# Minibinder designs against a Xenorhabdus toxin-antitoxin protein

The target was a toxin-antitoxin protein from Xenorhabdus.

Target sequence: MTTTRLTVWQVIAAALLKRHFGLNLTDTVLCETGTVAALIARGVRPSEAINELVDKYDLIRLNTQVILRSTPYLDIHDELTVIFDSGLADRLFRQTGQ

Starting binder sequence: SEEELVEELREYLLSIIRFSLKDLEGIEDPEEIEEIVSEYSERDLRILVFQYRRILEYFPMRSIRRVLRIAEEELRRRRA

Here is the predicted structure of the unmutated complex.
């Protein structure tokens, strides 16, 4: 498990938590690198890990996006959305001289 | 390093693309792609077109461009 893989996973998770639940990564167990490393080893995506937190803590999804679905759960399209909408892709690719 | 972060994000995005296109995995024939795409709901087609246009800004991939073109034509056909 590389540090960069863990970093990318946690950055995406942090963006999802903030966008949809108003939480910081440090408000959750997902700030713990050992926990995240185990999730990555199991092939668990950030959205799937957060859905486990939704179930465990009955998190209420913020109604701030254009999506009309009435669901507290995230999916892979939510991951794509934060990668592009939060400027994450721009910051990472443009900083390296893309 | 930053180069390693960029490559890891690239690999992560490619893994999402492979998952999103699992029905199309290994399919290069435009007619087969068109048949599969024709089964998608309008909602799923709009999501696919929106997201893959954004992916192409960073990863100019012929396979994604082909699927996108077919999806856009299917949406156009449905509105005719």

All structures and binding changes here were predicted by computation, and none was measured.

## The helix 3 face and the start of helix 1

Design 1 made the edit R54I in the starting binder and was flagged for a possible loss of predicted affinity. On binder helix 3, Arg54 had rested against target Phe84, hydrogen-bonded to its backbone and formed a salt bridge with target Asp85. An isoleucine side chain can make neither polar interaction, a plausible cause, although the new complex could not be modelled with confidence.

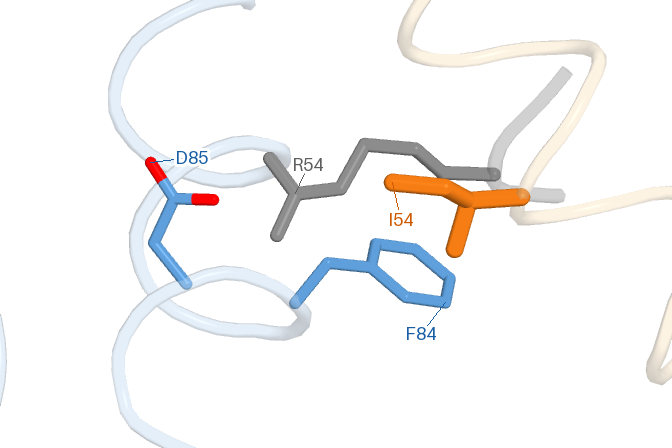
R54I, with the old side chain in gray, the new one in orange and target Phe84 and Asp85 in blue. In every panel, a dashed line is a polar contact in that particular model; the text counts only contacts that most of the models share.

In design 2, L5E and L9Y together made the modelled binder less sticky toward the target. On helix 1, Leu5 had touched target Thr4 and Thr7, and Leu9 had touched target Leu92 and Phe93. No reliable placement emerged, and the effects of the added charge and the larger ring could not be separated.

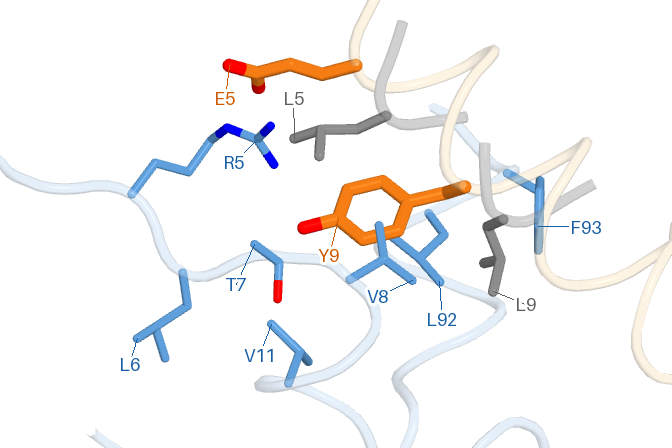
L5E and L9Y near target Arg5, Thr7, Val8, Leu92 and Phe93.

When Q51H was introduced in design 3, predicted binding held about steady. Like glutamine, histidine lay against target Leu80 and hydrogen-bonded to Thr81, which may explain why it was tolerated. It also reached target His77, while binder Tyr12 lost target Pro46. The starting binder remained the running best.

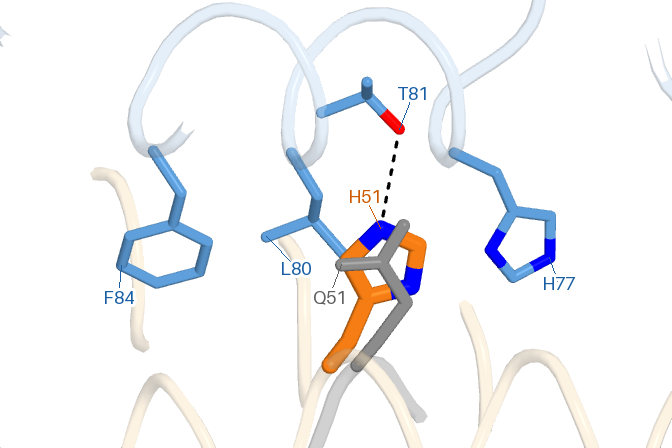
Q51H beside target His77, Leu80, Thr81 and Phe84.

The computed verdict on I55Y, design 4, was reduced binding. Binder Ile55 had nestled against target Leu80 and Phe84. Tyrosine may have been too bulky for that hydrophobic spot, but the resulting structure was too uncertain to tell.

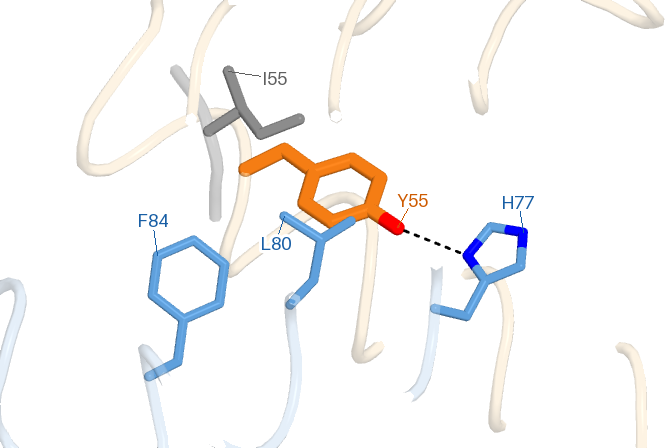
I55Y with target His77, Leu80 and Phe84.

## The Ile76 region and the patch around Phe84 and Phe93

What S15Q and F19I did in design 5 was boost predicted binding greatly. Binder Ile19 kept the contact with target Ile76 and added Arg45. Binder Ser15 had only grazed that arginine, and Gln15 had no stable partner. Elsewhere, binder Arg43 gained a hydrogen bond to the backbone of target Leu68, and binder Tyr12 lost target Pro46. Neither edit was tested alone, so the credit belonged to the pair. This became the running best.

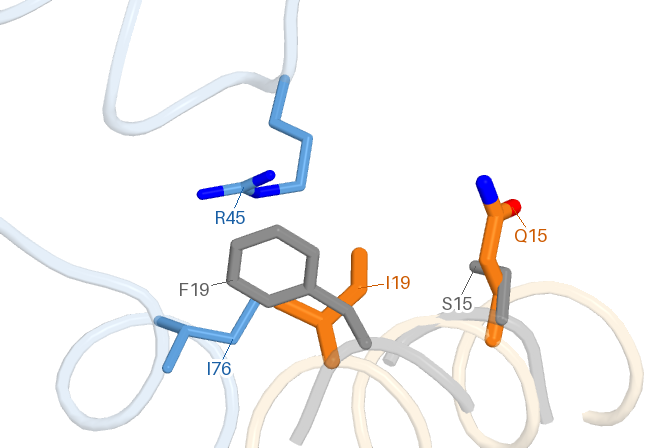
S15Q and F19I with target Arg45 and Ile76.

Design 6 combined V6I with R54M and drew a flag for lower predicted affinity. Binder Ile6 kept target Leu92 but lost Phe93. Binder Met54 still touched target Phe84, without the backbone hydrogen bond or the salt bridge to Asp85. Either edit could have contributed, and neither was kept.

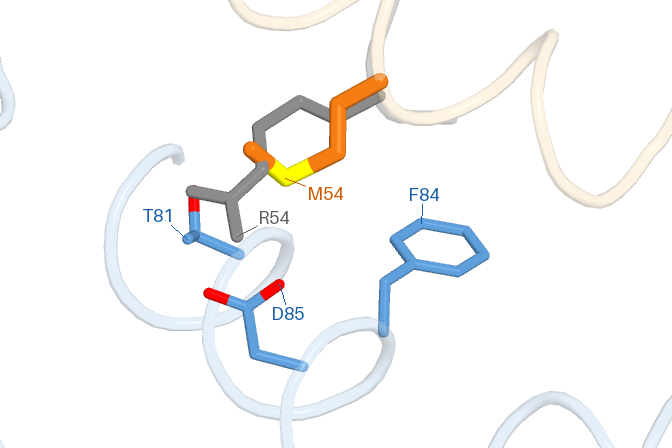
R54M near target Thr81, Phe84 and Asp85, with the old binder laid onto the new pose.

In design 7, L9N left the modelled binder far less sticky. In the running best, binder Leu9 sat among target Val8, Ile83, Leu88, Leu92 and Phe93. The edited binder found no dependable placement, but burying a polar amide among these hydrophobic groups would probably be costly.

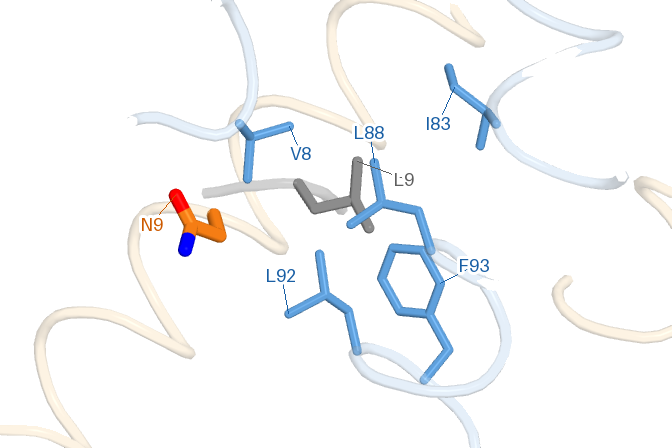
L9N amid target Val8, Ile83, Leu88, Leu92 and Phe93.

When design 8 introduced L13V, predicted binding stayed about level. The shorter side chain kept target Ile83 but no longer reached Phe84 or Phe93, and binder Ile16 and Arg43 also lost some packing. A new salt bridge from binder Glu57 to target Arg94 may have compensated. The edit was not carried forward.

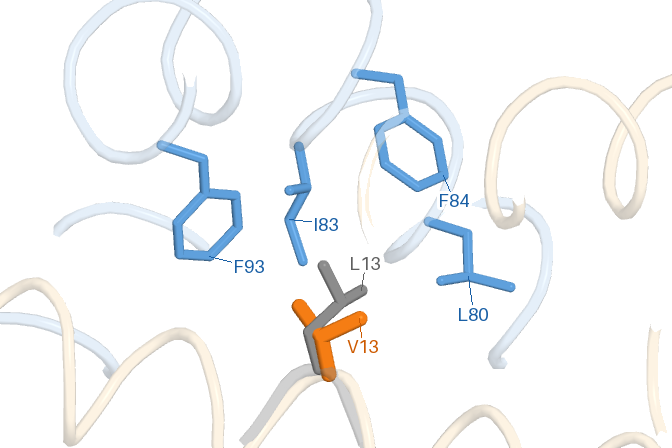
L13V with target Leu80, Ile83, Phe84 and Phe93.

For I16Y in design 9, the verdict was sharply reduced predicted binding. Binder Ile16 had lain against target Ile76, Glu79 and Leu80. Tyrosine exchanged Glu79 for target His77, to which it hydrogen-bonded. Along the helix, binder Glu4 gained a hydrogen bond to target Thr4, but binder Leu9 lost target Val8 and Leu92, and binder Arg10 lost target Phe93. The large ring may have shifted helix 1.

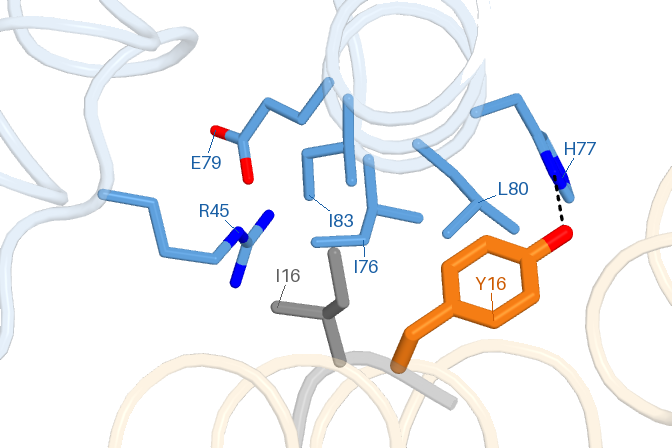
I16Y among target Ile76, His77, Glu79 and Leu80.

The effect of L9I in design 10 was to reduce predicted binding. Isoleucine retained target Val8, Leu88 and Leu92 but missed Ile83 and Phe93, and binder Leu5 lost target Thr4. Isoleucine is the same size as leucine but branches closer to the backbone, so shape appeared to matter here as well as hydrophobicity.

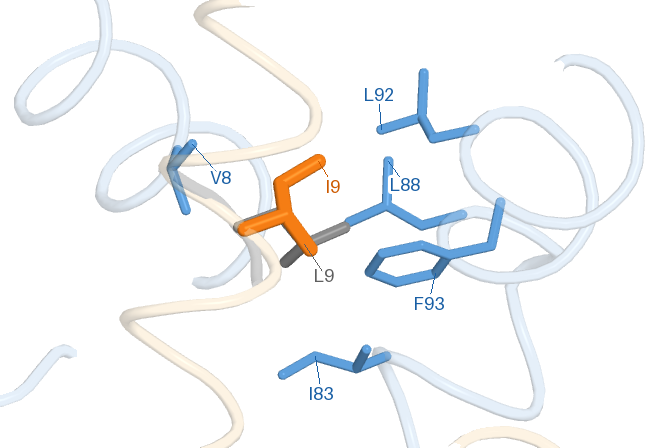
L9I with target Val8, Ile83, Leu88, Leu92 and Phe93.

L9A, design 11, was flagged for a large loss of predicted affinity. Alanine reached only target Val8 and Leu92, and binder Leu5 and Glu8 lost packing nearby, although binder Tyr12 gained target Val8 and Pro46. A methyl group probably left much of the leucine's space empty.

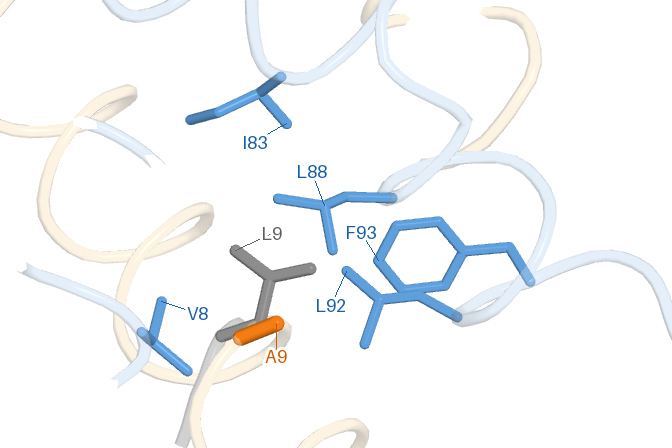
L9A beside target Val8, Ile83, Leu88, Leu92 and Phe93.

## The ends of helix 1 and the target's Arg69 loop

In design 12, S20T rendered the binder less sticky in the prediction. Binder Ser20 had only brushed target Ile76, His77 and Leu80. Threonine made firmer contact with Ile76 and His77, while binder Arg43 lost its hydrogen bond to the backbone of target Leu68. The extra methyl group may have nudged the binder out of position.

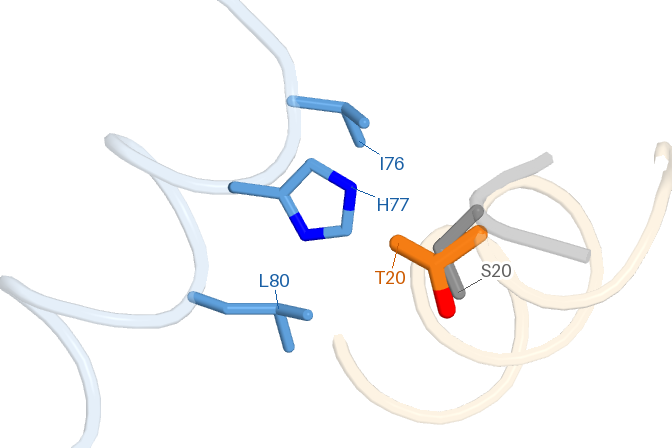
S20T next to target Ile76, His77 and Leu80.

When E8Q and R10Y entered the running best in design 13, predicted binding declined. Binder Glu8 had contacted target Thr4, Arg5 and Val8, with a salt bridge to Arg5, whereas neutral Gln8 kept only Val8. Binder Arg10 had touched target Phe93, but Tyr10 found no lasting contact. Both sites lost interactions, so the decline could not be assigned to one edit.

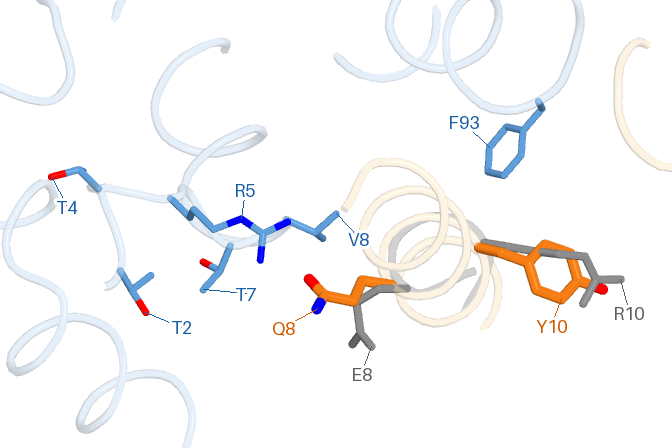
E8Q and R10Y with target Thr4, Arg5, Val8 and Phe93.

The computed verdict on R43E, design 14, was improved binding. On helix 3, binder Arg43 had touched target Leu68 and hydrogen-bonded to its backbone, but also lay against the like-charged target Arg69. Glutamate replaced these contacts with a salt bridge to Arg69, the likely source of the gain. Elsewhere, binder Glu2 paired with target Arg91, binder Val6 lost target Phe93, and binder Arg54 lost its hydrogen bond to target Phe84. R43E joined S15Q and F19I in the running best.

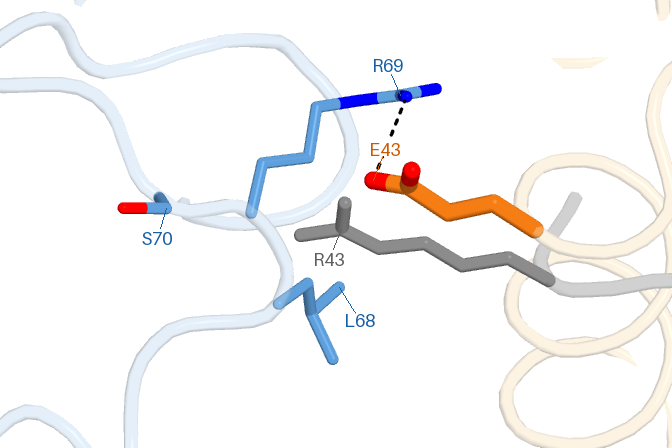
R43E beside target Leu68, Arg69 and Ser70.

## Along the target helix from Ile76 to Asp85

What R54M did on its own, in design 15, was cut predicted binding steeply. Methionine lay against target Thr81 and Phe84 but could not keep the salt bridge to Asp85. The bridges from binder Glu2 to target Arg91 and from binder Glu8 to target Arg5 also disappeared. New packing by binder Val6 and Phe50 apparently did not make up for the lost charge pairs.

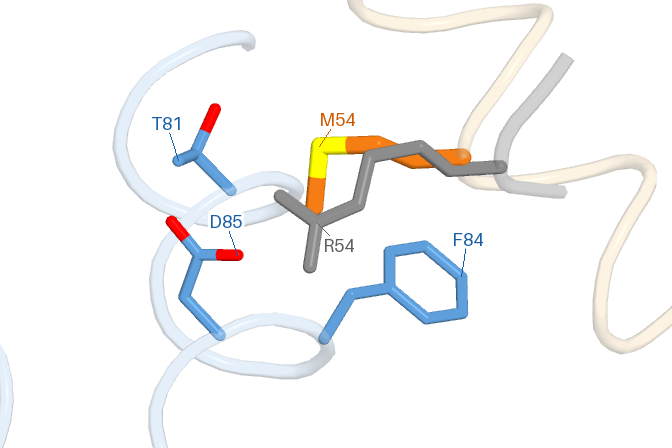
R54M with target Thr81, Phe84 and Asp85.

Design 16 repeated I16Y on the newer running best and was flagged for a large drop in predicted affinity. This time tyrosine touched only target Ile76, giving up Glu79 and Leu80. The similar outcome in both backgrounds suggested that the ring itself fitted this site poorly.

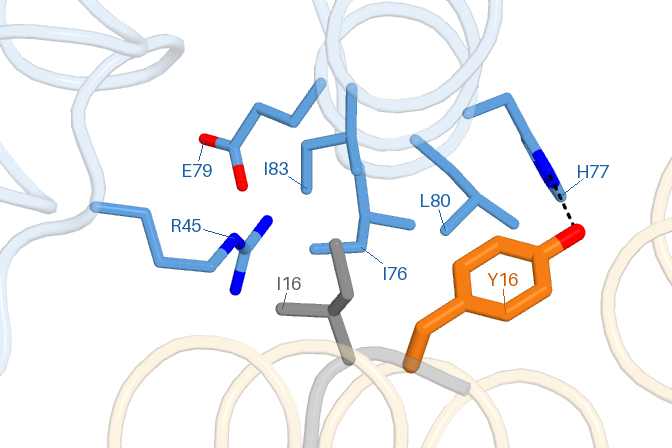
I16Y near target Arg45, Ile76, Glu79 and Leu80.

In design 17, R54F made the modelled binder much less sticky. Phenylalanine stayed against target Phe84, but the salt bridge to Asp85 was gone, and binder Gln51 lost its hydrogen bond to the backbone of target His77. As with isoleucine and methionine, a hydrophobic side chain seemed unable to stand in for arginine's charge.

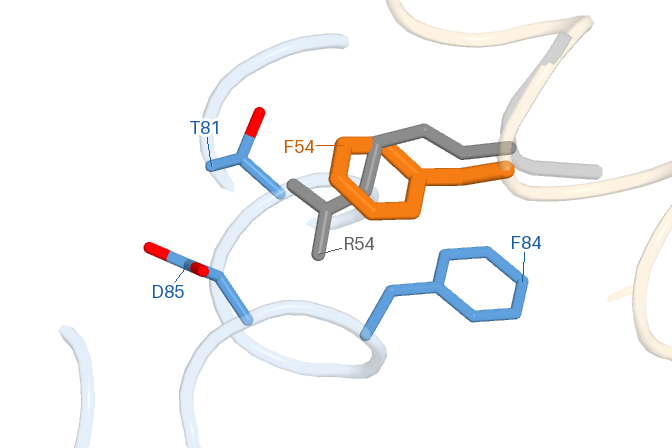
R54F beside target Thr81, Phe84 and Asp85.

When Q51N was introduced in design 18, predicted binding improved. Asparagine, a methylene shorter than glutamine, kept the contact with target Leu80 and the hydrogen bonds to Thr81 and the His77 backbone, and added one to the His77 side chain. Binder Glu43 also settled against target Arg69 and hydrogen-bonded to Ser70, although the salt bridges to target Arg91 and Arg5 were lost. The shorter amide may have let helix 3 sit more snugly. This became the running best.

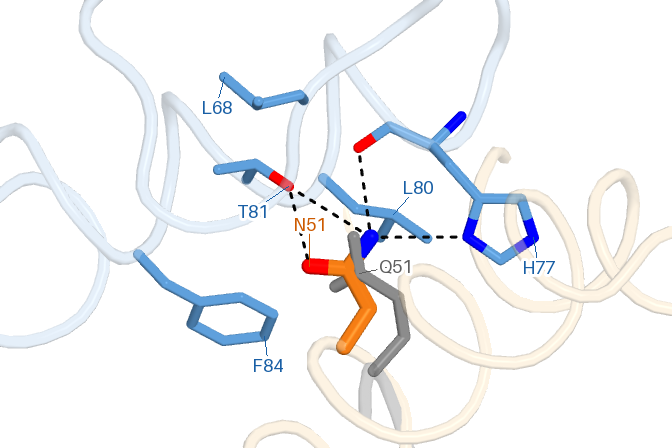
Q51N among target Leu68, His77, Leu80, Thr81 and Phe84.

The verdict on E57R in design 19 was essentially unchanged predicted binding. Neither glutamate nor arginine at this helix 3 position made a persistent target contact, which probably explains why reversing the charge mattered little. Binder Glu8 regained its salt bridge to target Arg5, but the edit was not kept.

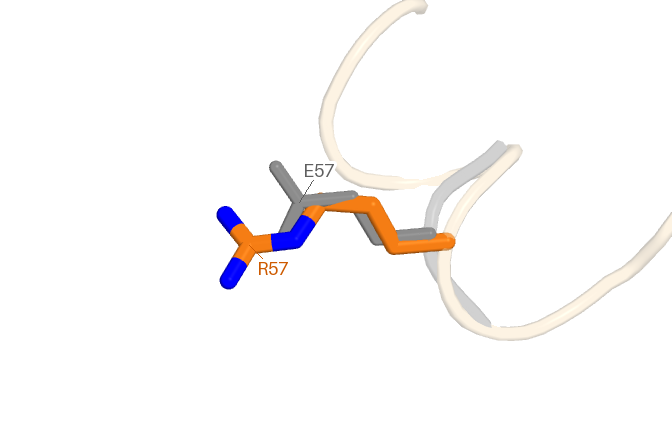
E57R, with no target residue close enough to be drawn.

## What the target wants from a binder

The overall best was design 18, which carried S15Q, F19I, R43E and Q51N. It had a confidently modelled interface and was predicted to bind far better than the starting binder.

Final binder sequence: SEEELVEELREYLLQIIRISLKDLEGIEDPEEIEEIVSEYSEEDLRILVFNYRRILEYFPMRSIRRVLRIAEEELRRRRA

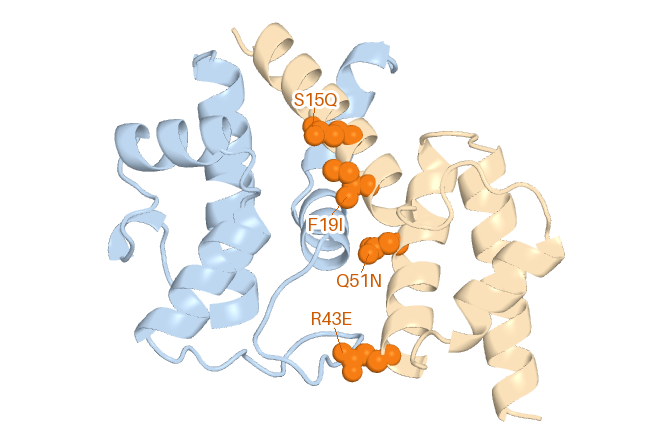
The final complex, with the target in pale blue, the binder in pale orange and the side chains that differ from the start as orange spheres.

On binder helix 1, the predictions favored closely fitting aliphatic side chains. Leucine suited position 9, facing the hydrophobic patch around target Val8 and Leu88, and isoleucine suited position 16, against target Ile76 and Leu80. Binder Ile19, next to target Arg45 and Ile76, was favored in combination with binder Gln15.

On helix 3, they favored matched polar groups: glutamate at position 43 for target Arg69 and Ser70, asparagine at 51 for target His77 and Thr81, and arginine at 54 for target Phe84 and Asp85. Beside these, binder Ile55 covered target Leu80 and Phe84. Binder Tyr12 and Tyr58 hydrogen-bonded to target Glu79 and Asp90, respectively, but were never edited, so their importance went untested.

The predictions disfavored tyrosine at binder positions 16 and 55, a small, polar or differently branched residue at 9, threonine at 20 and hydrophobic replacements at 54. Valine at 13, histidine at 51 and arginine at 57 were tolerated without a clear predicted gain.